User: The target is a PIN family protein from Roseomonas genomospecies 6, the toxin component of a toxin-antitoxin system.

Target sequence: MMDQILIDACLTPRLVAVAKARGVDATHVSFMGRAREADWDLMPFILGNDYVFVTNNRKDFLKEYAKQEIHNGLIIVIPQGEREDQEKHFTAALDFIEPLDDLVNKLVEVLEDGSVRMRDWTKDDHDPDYVYEPPKPGR

Starting minibinder, 65 residues: QIIIKSPDELYDFADRDPDRAPEYARAYDRLNPAKGLGLANPPRRPPSPRRRRLKRALRRGLRPR

What site does the binder cover?

Model: It covers two hydrophobic patches edged with charges. The binder's first two helices and a loop gather around target Phe31, Pro13 and Val16, near the basic Arg14, Lys20 and Arg83. Its third helix lies on target Ile70 and Val104, among the acidic Asp50, Glu69 and Asp102. However believable they seem, all structures and outcomes here are computed, not measured.

User: Taking the start as the incumbent, the design to beat, what do Asp8Asn, Ala14Gly and Arg51Glu do?

Model: This mutant is a poorer predicted binder. Binder Asn8 and Asp12 lack the earlier salt bridges to target Arg14, and Gly14 only grazes target Pro13 and Phe31. Binder Arg51 pairs with target Asp50, whereas Glu51 puts a like charge beside it. Repulsion and thinner packing may both contribute.

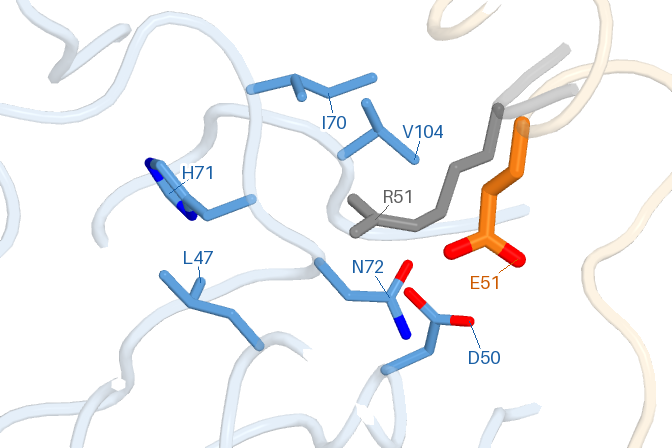
Arg51Glu near target Asp50 and Val104, with the old side chain gray, the new one orange and target residues blue. These views use one predicted model apiece and draw its polar contacts as dashes; some don't hold up in repeat predictions, and the text doesn't count them.

User: What about Ala14Ile with Leu54Glu?

Model: It ranks far worse, and no reliable bound arrangement emerges. In the incumbent, Ala14 sits against target Pro13 and Phe31, and Leu54 against target Ile70. A branched side chain may crowd the first patch, and a charge may suit the second poorly.

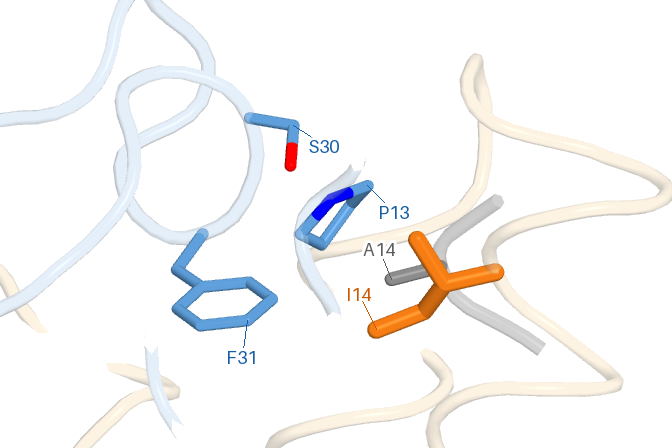
Ala14Ile beside target Pro13, Ser30 and Phe31.

User: How do Asp15Glu and Arg51Leu fare?

Model: Predicted affinity increases, making this the incumbent. In the first helix, the longer Glu15 keeps the contact with target Pro13 and the salt bridge to Arg83, and adds a hydrogen bond to target Thr12. In the third, Leu51 gives up the salt bridge to target Asp50 but still lies against Asp50, Ile70 and Asn72, and now Val104. Leucine plausibly suits that partly nonpolar surface, though either swap could supply the gain.

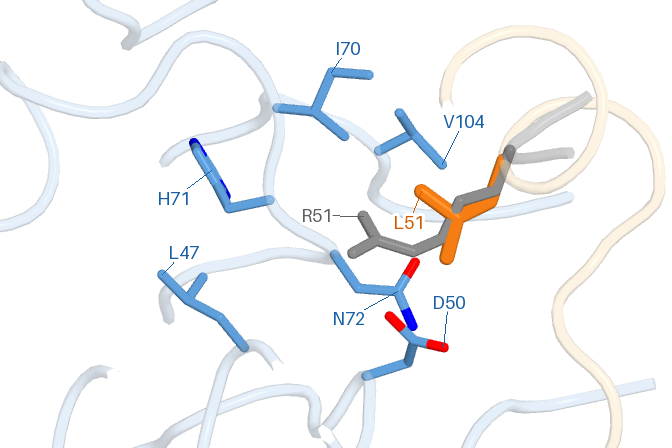
Arg51Leu among target Asp50, Ile70, Asn72 and Val104.

User: And Ala21Lys with Pro22Trp, in the second helix?

Model: The mutant is a far poorer predicted binder, with no trustworthy placement on the target. Binder Ala21 and Pro22 normally nestle against target Phe31, with Ala21 also meeting target Ser30. There is probably too little room for one or both larger replacements.

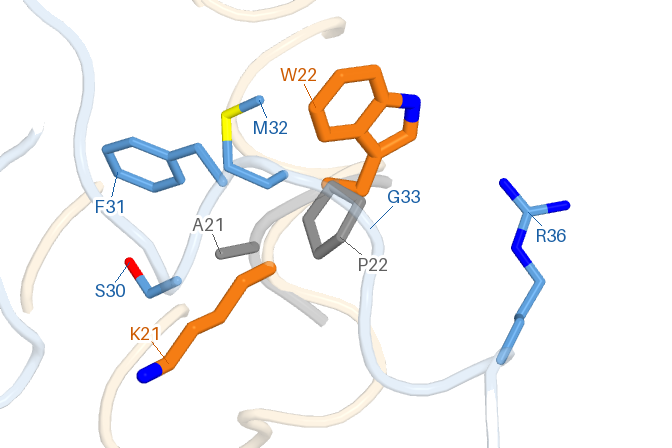
Ala21Lys and Pro22Trp near target Ser30, Phe31 and Met32.

User: What happens with Glu15Asp and Pro22Ala?

Model: It ranks about the same, so the incumbent stays. Binder Asp15 still reaches target Thr12, Pro13 and Arg83, while Ala22 stays on target Phe31 and adds a hydrogen bond between its backbone and that of target Ser30. Losses elsewhere, including binder Leu39's contact with target Val16, may offset that addition.

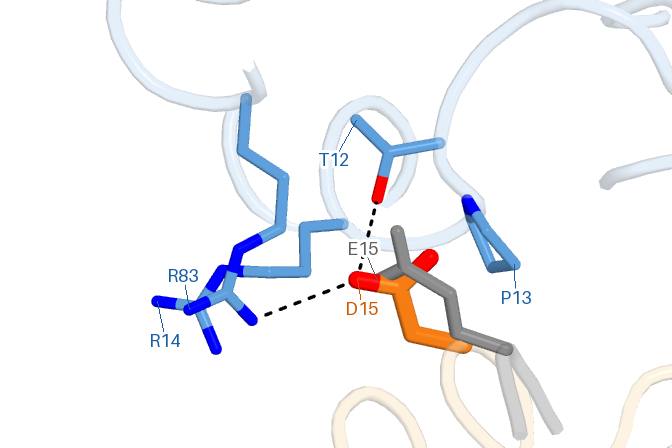
Glu15Asp beside target Thr12, Pro13, Arg14 and Arg83.

User: What do Ile4Val and Pro7Glu do?

Model: They give a better predicted binder, and both carry forward. Neither residue at binder loop position 4 holds a contact. In the first helix, Pro7 has no steady partner, but Glu7 forms a salt bridge with target Lys20. That pairing may help, as may replacing proline within a helix, but neither effect is separated from the valine's.

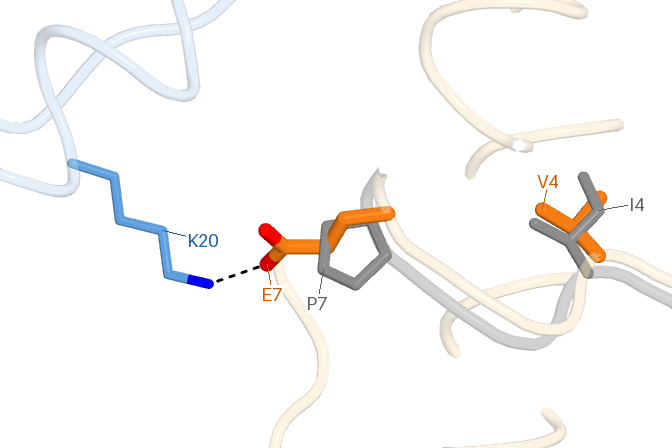
Pro7Glu and Ile4Val, with target Lys20.

User: How about Leu31His, Gly38Asn and Arg60Leu?

Model: This mutant ranks better and becomes the incumbent. The swaps lie in the binder's second helix, the following loop and the third helix, respectively. None of these positions engages the target steadily before or after, so the contacts do not explain the gain.

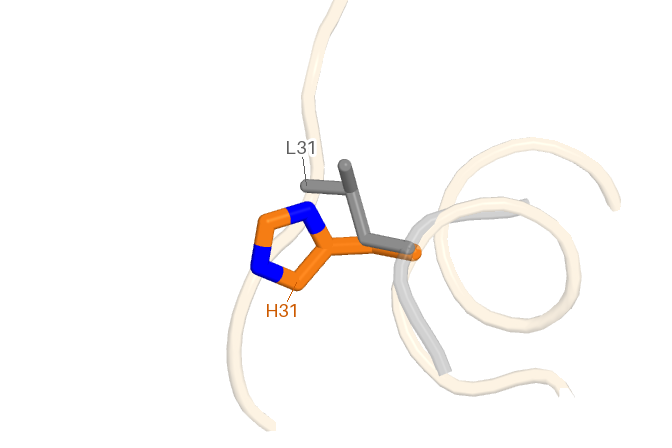
Leu31His, with no target residue near enough to draw.

User: What comes of Arg45Asn with Ser48Leu?

Model: Predicted affinity decreases. In the binder's loop, Arg45 lies along target Gln4 and forms a salt bridge with Asp25, while the shorter, neutral Asn45 keeps only the Gln4 contact. Binder Leu48 rests on target Asp3 and Asp102, where serine only brushes the surface. Losing a charge pair and placing a nonpolar group among acids are both possible costs.

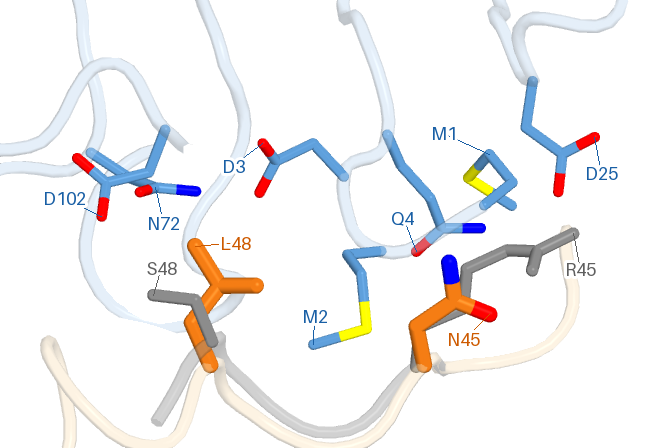
Arg45Asn and Ser48Leu near target Asp3, Gln4, Asp25 and Asp102.

User: And Asp19Tyr with Pro22Met?

Model: Predicted affinity is essentially unchanged, and neither swap is kept. Binder loop position 19 trades its salt bridge with target Arg36 for packing against Ala35 and Arg36. Binder Met22 extends beyond target Phe31 to Met32 and Gly33. The added packing may just repay the lost charge pair.

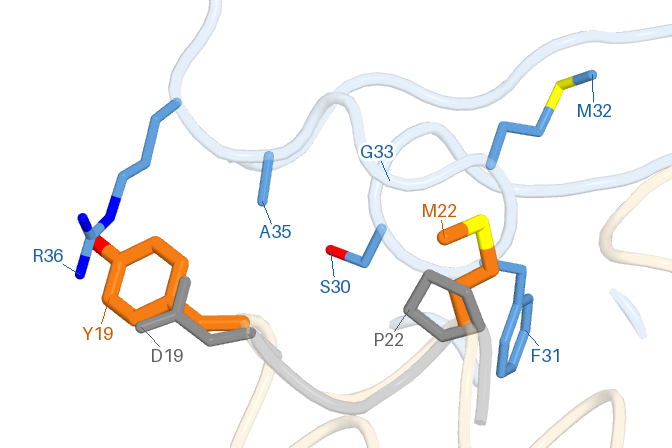
Pro22Met and Asp19Tyr near target Phe31, Met32, Gly33, Ala35 and Arg36.

User: What about Leu10Asp, Asp12Arg and Leu39Arg?

Model: The mutant ranks far worse. Binder Leu10 covers target Phe31, but Asp10 finds no lasting partner, and Arg12 loses aspartate's faint contact with target Arg14. Binder Arg39 retains the backbone hydrogen bond to target Thr27, yet brings a charge to Val16 and Phe31. Replacing leucines with charged residues around this hydrophobic patch is the likely problem.

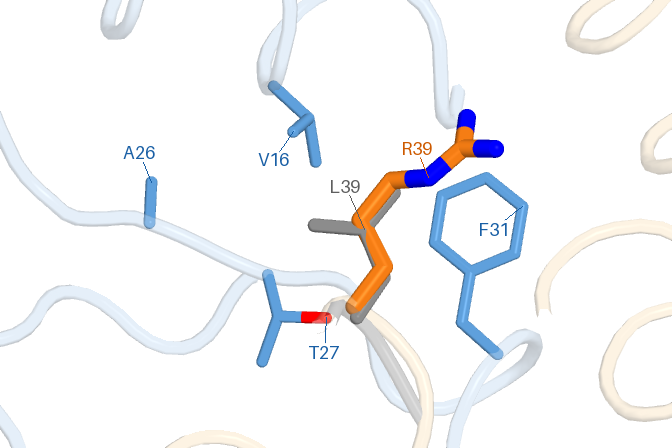
Leu39Arg beside target Val16, Thr27 and Phe31.

User: How do the reversions Leu51Arg and Leu60Arg fare?

Model: They make a poorer predicted binder. Binder Arg51 regains its salt bridge with target Asp50 but lacks leucine's contacts with Ile70, Asn72 and Val104. Binder position 60 has no stable contact either way. This suggests packing is worth more than the charge pair at 51, although an indirect effect from 60 remains possible.

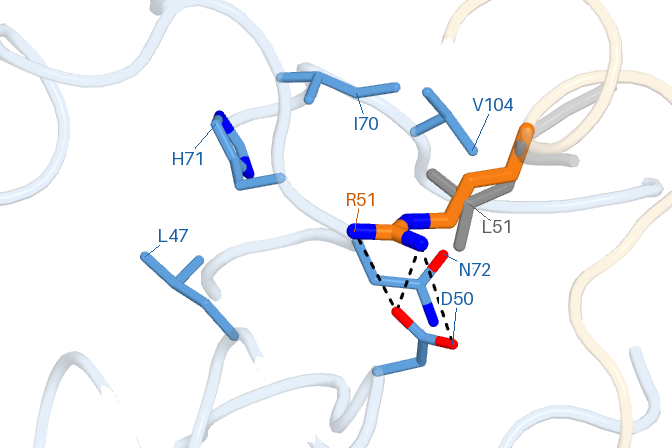
Leu51Arg among target Asp50, Ile70, Asn72 and Val104.

User: What do Ala21Trp and Leu58Tyr do?

Model: Predicted affinity decreases sharply. In the third helix, Tyr58 touches target Glu69 and Ile70 as leucine does, but Trp21 loses alanine's seat on target Ser30 and Phe31. The binder shifts, breaking its Glu7 and Asp8 salt bridges and pulling its Leu10 off target Phe31. Bulk at 21 looks the likelier cause.

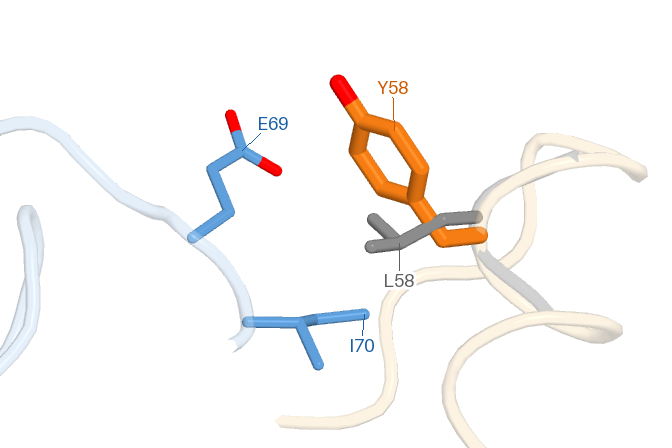
Leu58Tyr beside target Glu69 and Ile70.

User: And Asp8Leu, Ala14Leu and Leu58Phe?

Model: This is a far poorer predicted binder. Binder Phe58 keeps the same partners, but Leu8 cannot form the salt bridge to target Arg14, and Leu14 meets target Phe31 without Pro13. Binder Tyr11 also comes away from target Val16 and Phe31, and Glu15 from target Thr12. A larger residue at 14 may be prying the first helix away.

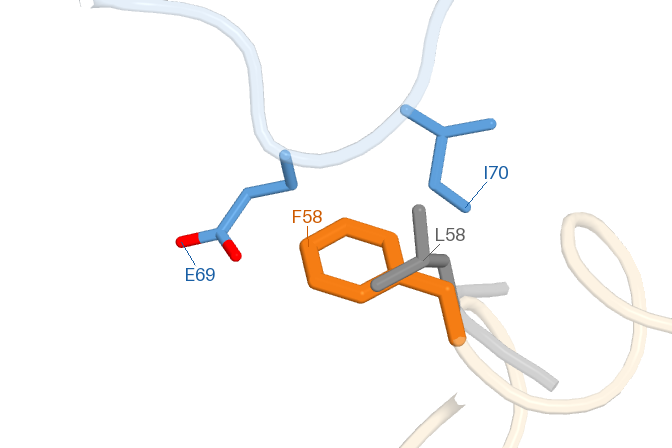
Leu58Phe beside target Glu69 and Ile70.

User: What happens with Ala21Gly and Leu58Arg?

Model: It ranks roughly level with the incumbent, which stays. Binder Gly21 only skims target Ser30 and Phe31, and Arg58 keeps target Ile70 but not Glu69. Elsewhere, binder Asp12 gains a salt bridge to target Arg83, while Leu51 loses target Ile70. Shrinking position 21 seems tolerable, perhaps because it causes no crowding.

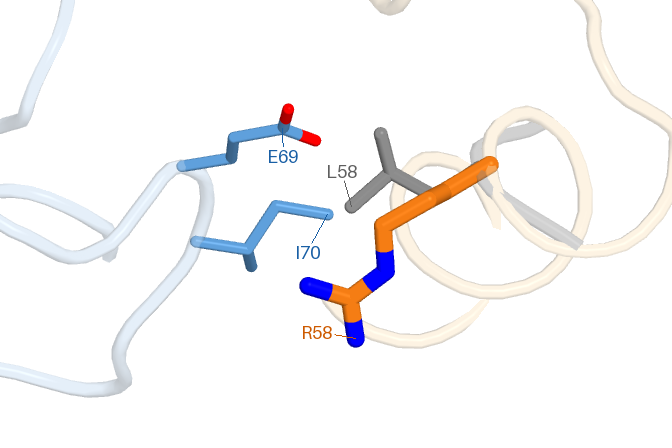
Leu58Arg beside target Glu69 and Ile70.

User: How about Glu7Gln, Asp8Ala and Leu58Ile?

Model: Predicted affinity hardly moves, so the swaps are not kept. Binder Ile58 preserves the contacts with target Glu69 and Ile70, while Gln7 and Ala8 give up the salt bridges to target Lys20 and Arg14. Those bridges appear dispensable unless isoleucine compensates, so the earlier gain with Pro7Glu need not come from its charge.

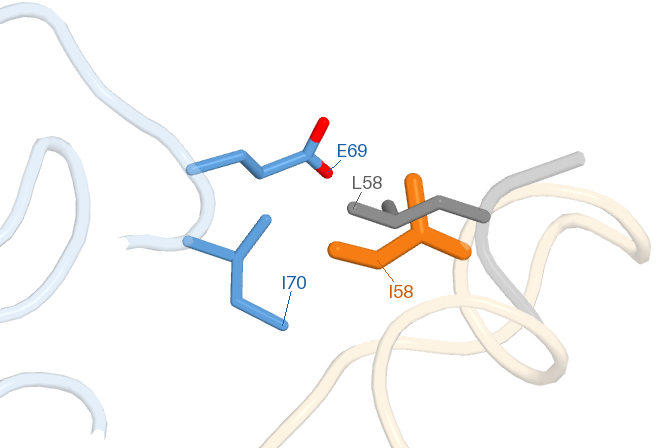
Leu58Ile beside target Glu69 and Ile70.

User: What comes of Tyr11Phe with Ala25Lys?

Model: The mutant ranks worse. Binder Phe11 keeps tyrosine's contacts with target Arg14, Val16, Ala17 and Phe31, and adds Pro13. In the second helix, Lys25 scarcely reaches target Phe31, on which Ala25 rests, and binder Pro22 loses that contact too. Lysine may unsettle this close fit, though the missing tyrosine hydroxyl could also matter.

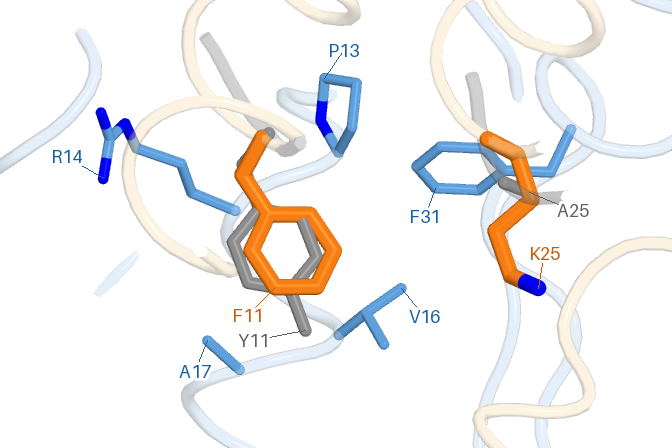
Tyr11Phe and Ala25Lys near target Pro13, Arg14, Val16, Ala17 and Phe31.

User: And Ala21Thr with Arg45Lys?

Model: Predicted affinity decreases greatly. Binder Thr21 still meets target Ser30 and Phe31, and Lys45 keeps both the contact with target Gln4 and the salt bridge to Asp25, so the contacts leave the drop unexplained. The other enlargements at 21 cast suspicion on threonine's branching, but a need for arginine at 45 cannot be excluded.

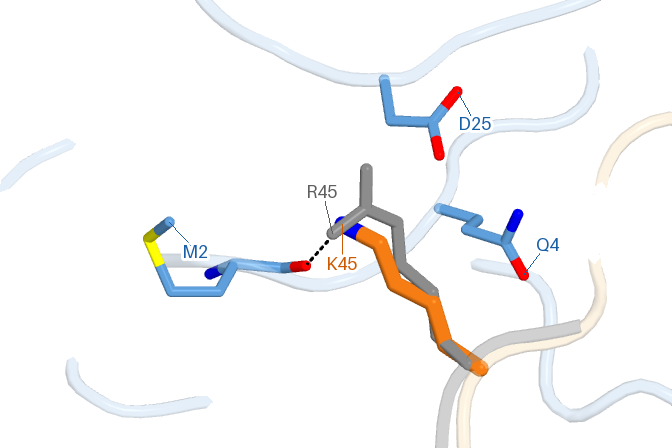
Arg45Lys near target Met2, Gln4 and Asp25.

User: What do Glu15Asp and Lys55Arg do?

Model: The mutant ranks about the same, leaving the incumbent in place. Binder Asp15 holds target Pro13 and Arg83 but lets go of Thr12 and Arg14. In the third helix, Arg55 pairs with target Asp50 just as lysine does, although binder Leu51 and Leu54 slip off target Ile70. Both swaps preserve charge, which may be why they are tolerated.

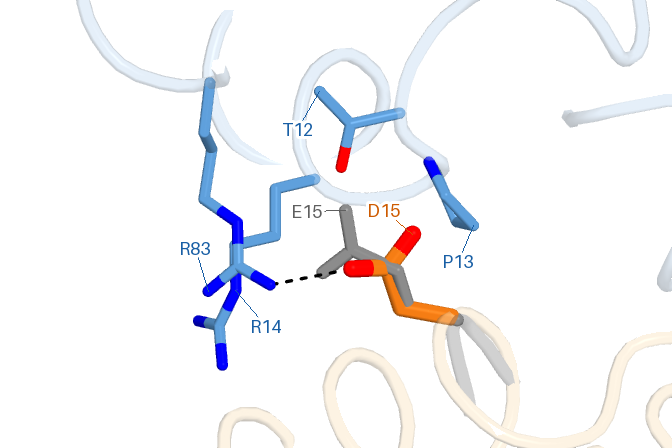
Glu15Asp near target Thr12, Pro13, Arg14 and Arg83.

User: Which design is best overall?

Model: It is the incumbent carrying Ile4Val, Pro7Glu, Asp15Glu, Leu31His, Gly38Asn, Arg51Leu and Arg60Leu. It ranks far better than the start, and its interface is predicted with confidence.

Its sequence: QIIVKSEDELYDFAERDPDRAPEYARAYDRHNPAKGLNLANPPRRPPSPRLRRLKRALRLGLRPR

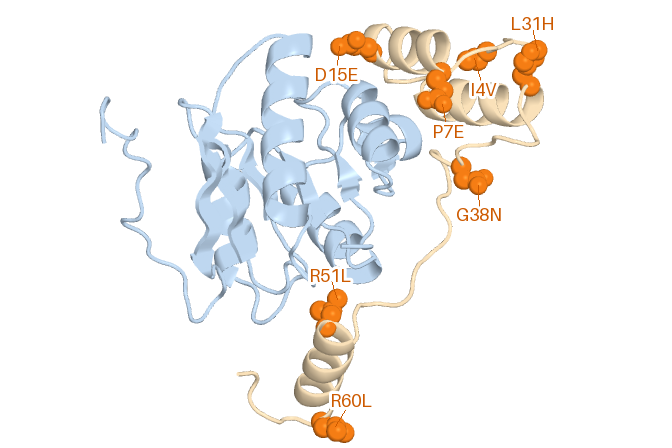
The whole final complex, with the target pale blue, the binder pale orange and side chains that differ from the start as orange spheres.

User: What does this target want from a binder?

Model: Every mutant combines swaps, so preferences at single positions are inferences. The predictions favor a close, largely nonpolar fit around target Phe31, made by binder Leu10, Tyr11 and Leu39 with small residues at 14, 21 and 25. Alanine suits all three, and every enlargement at 14 or 21 accompanies a large loss. Binder position 22 accepts proline, alanine or methionine.

Around target Ile70, they favor leucine at binder 51 and 54, while 58 also tolerates isoleucine or arginine. At the edges, the favored design offers complementary charges: an acid at 15 for target Arg83, arginine at 45 for target Asp25, and a base at 55 for target Asp50. The binder's acids at 7, 8 and 19 seem more negotiable.

The things to avoid, by these predictions, are bulk where the binder's helices press against target Pro13, Ser30 and Phe31, and charged side chains in place of the binder's leucines at 10, 39, 51 and 54.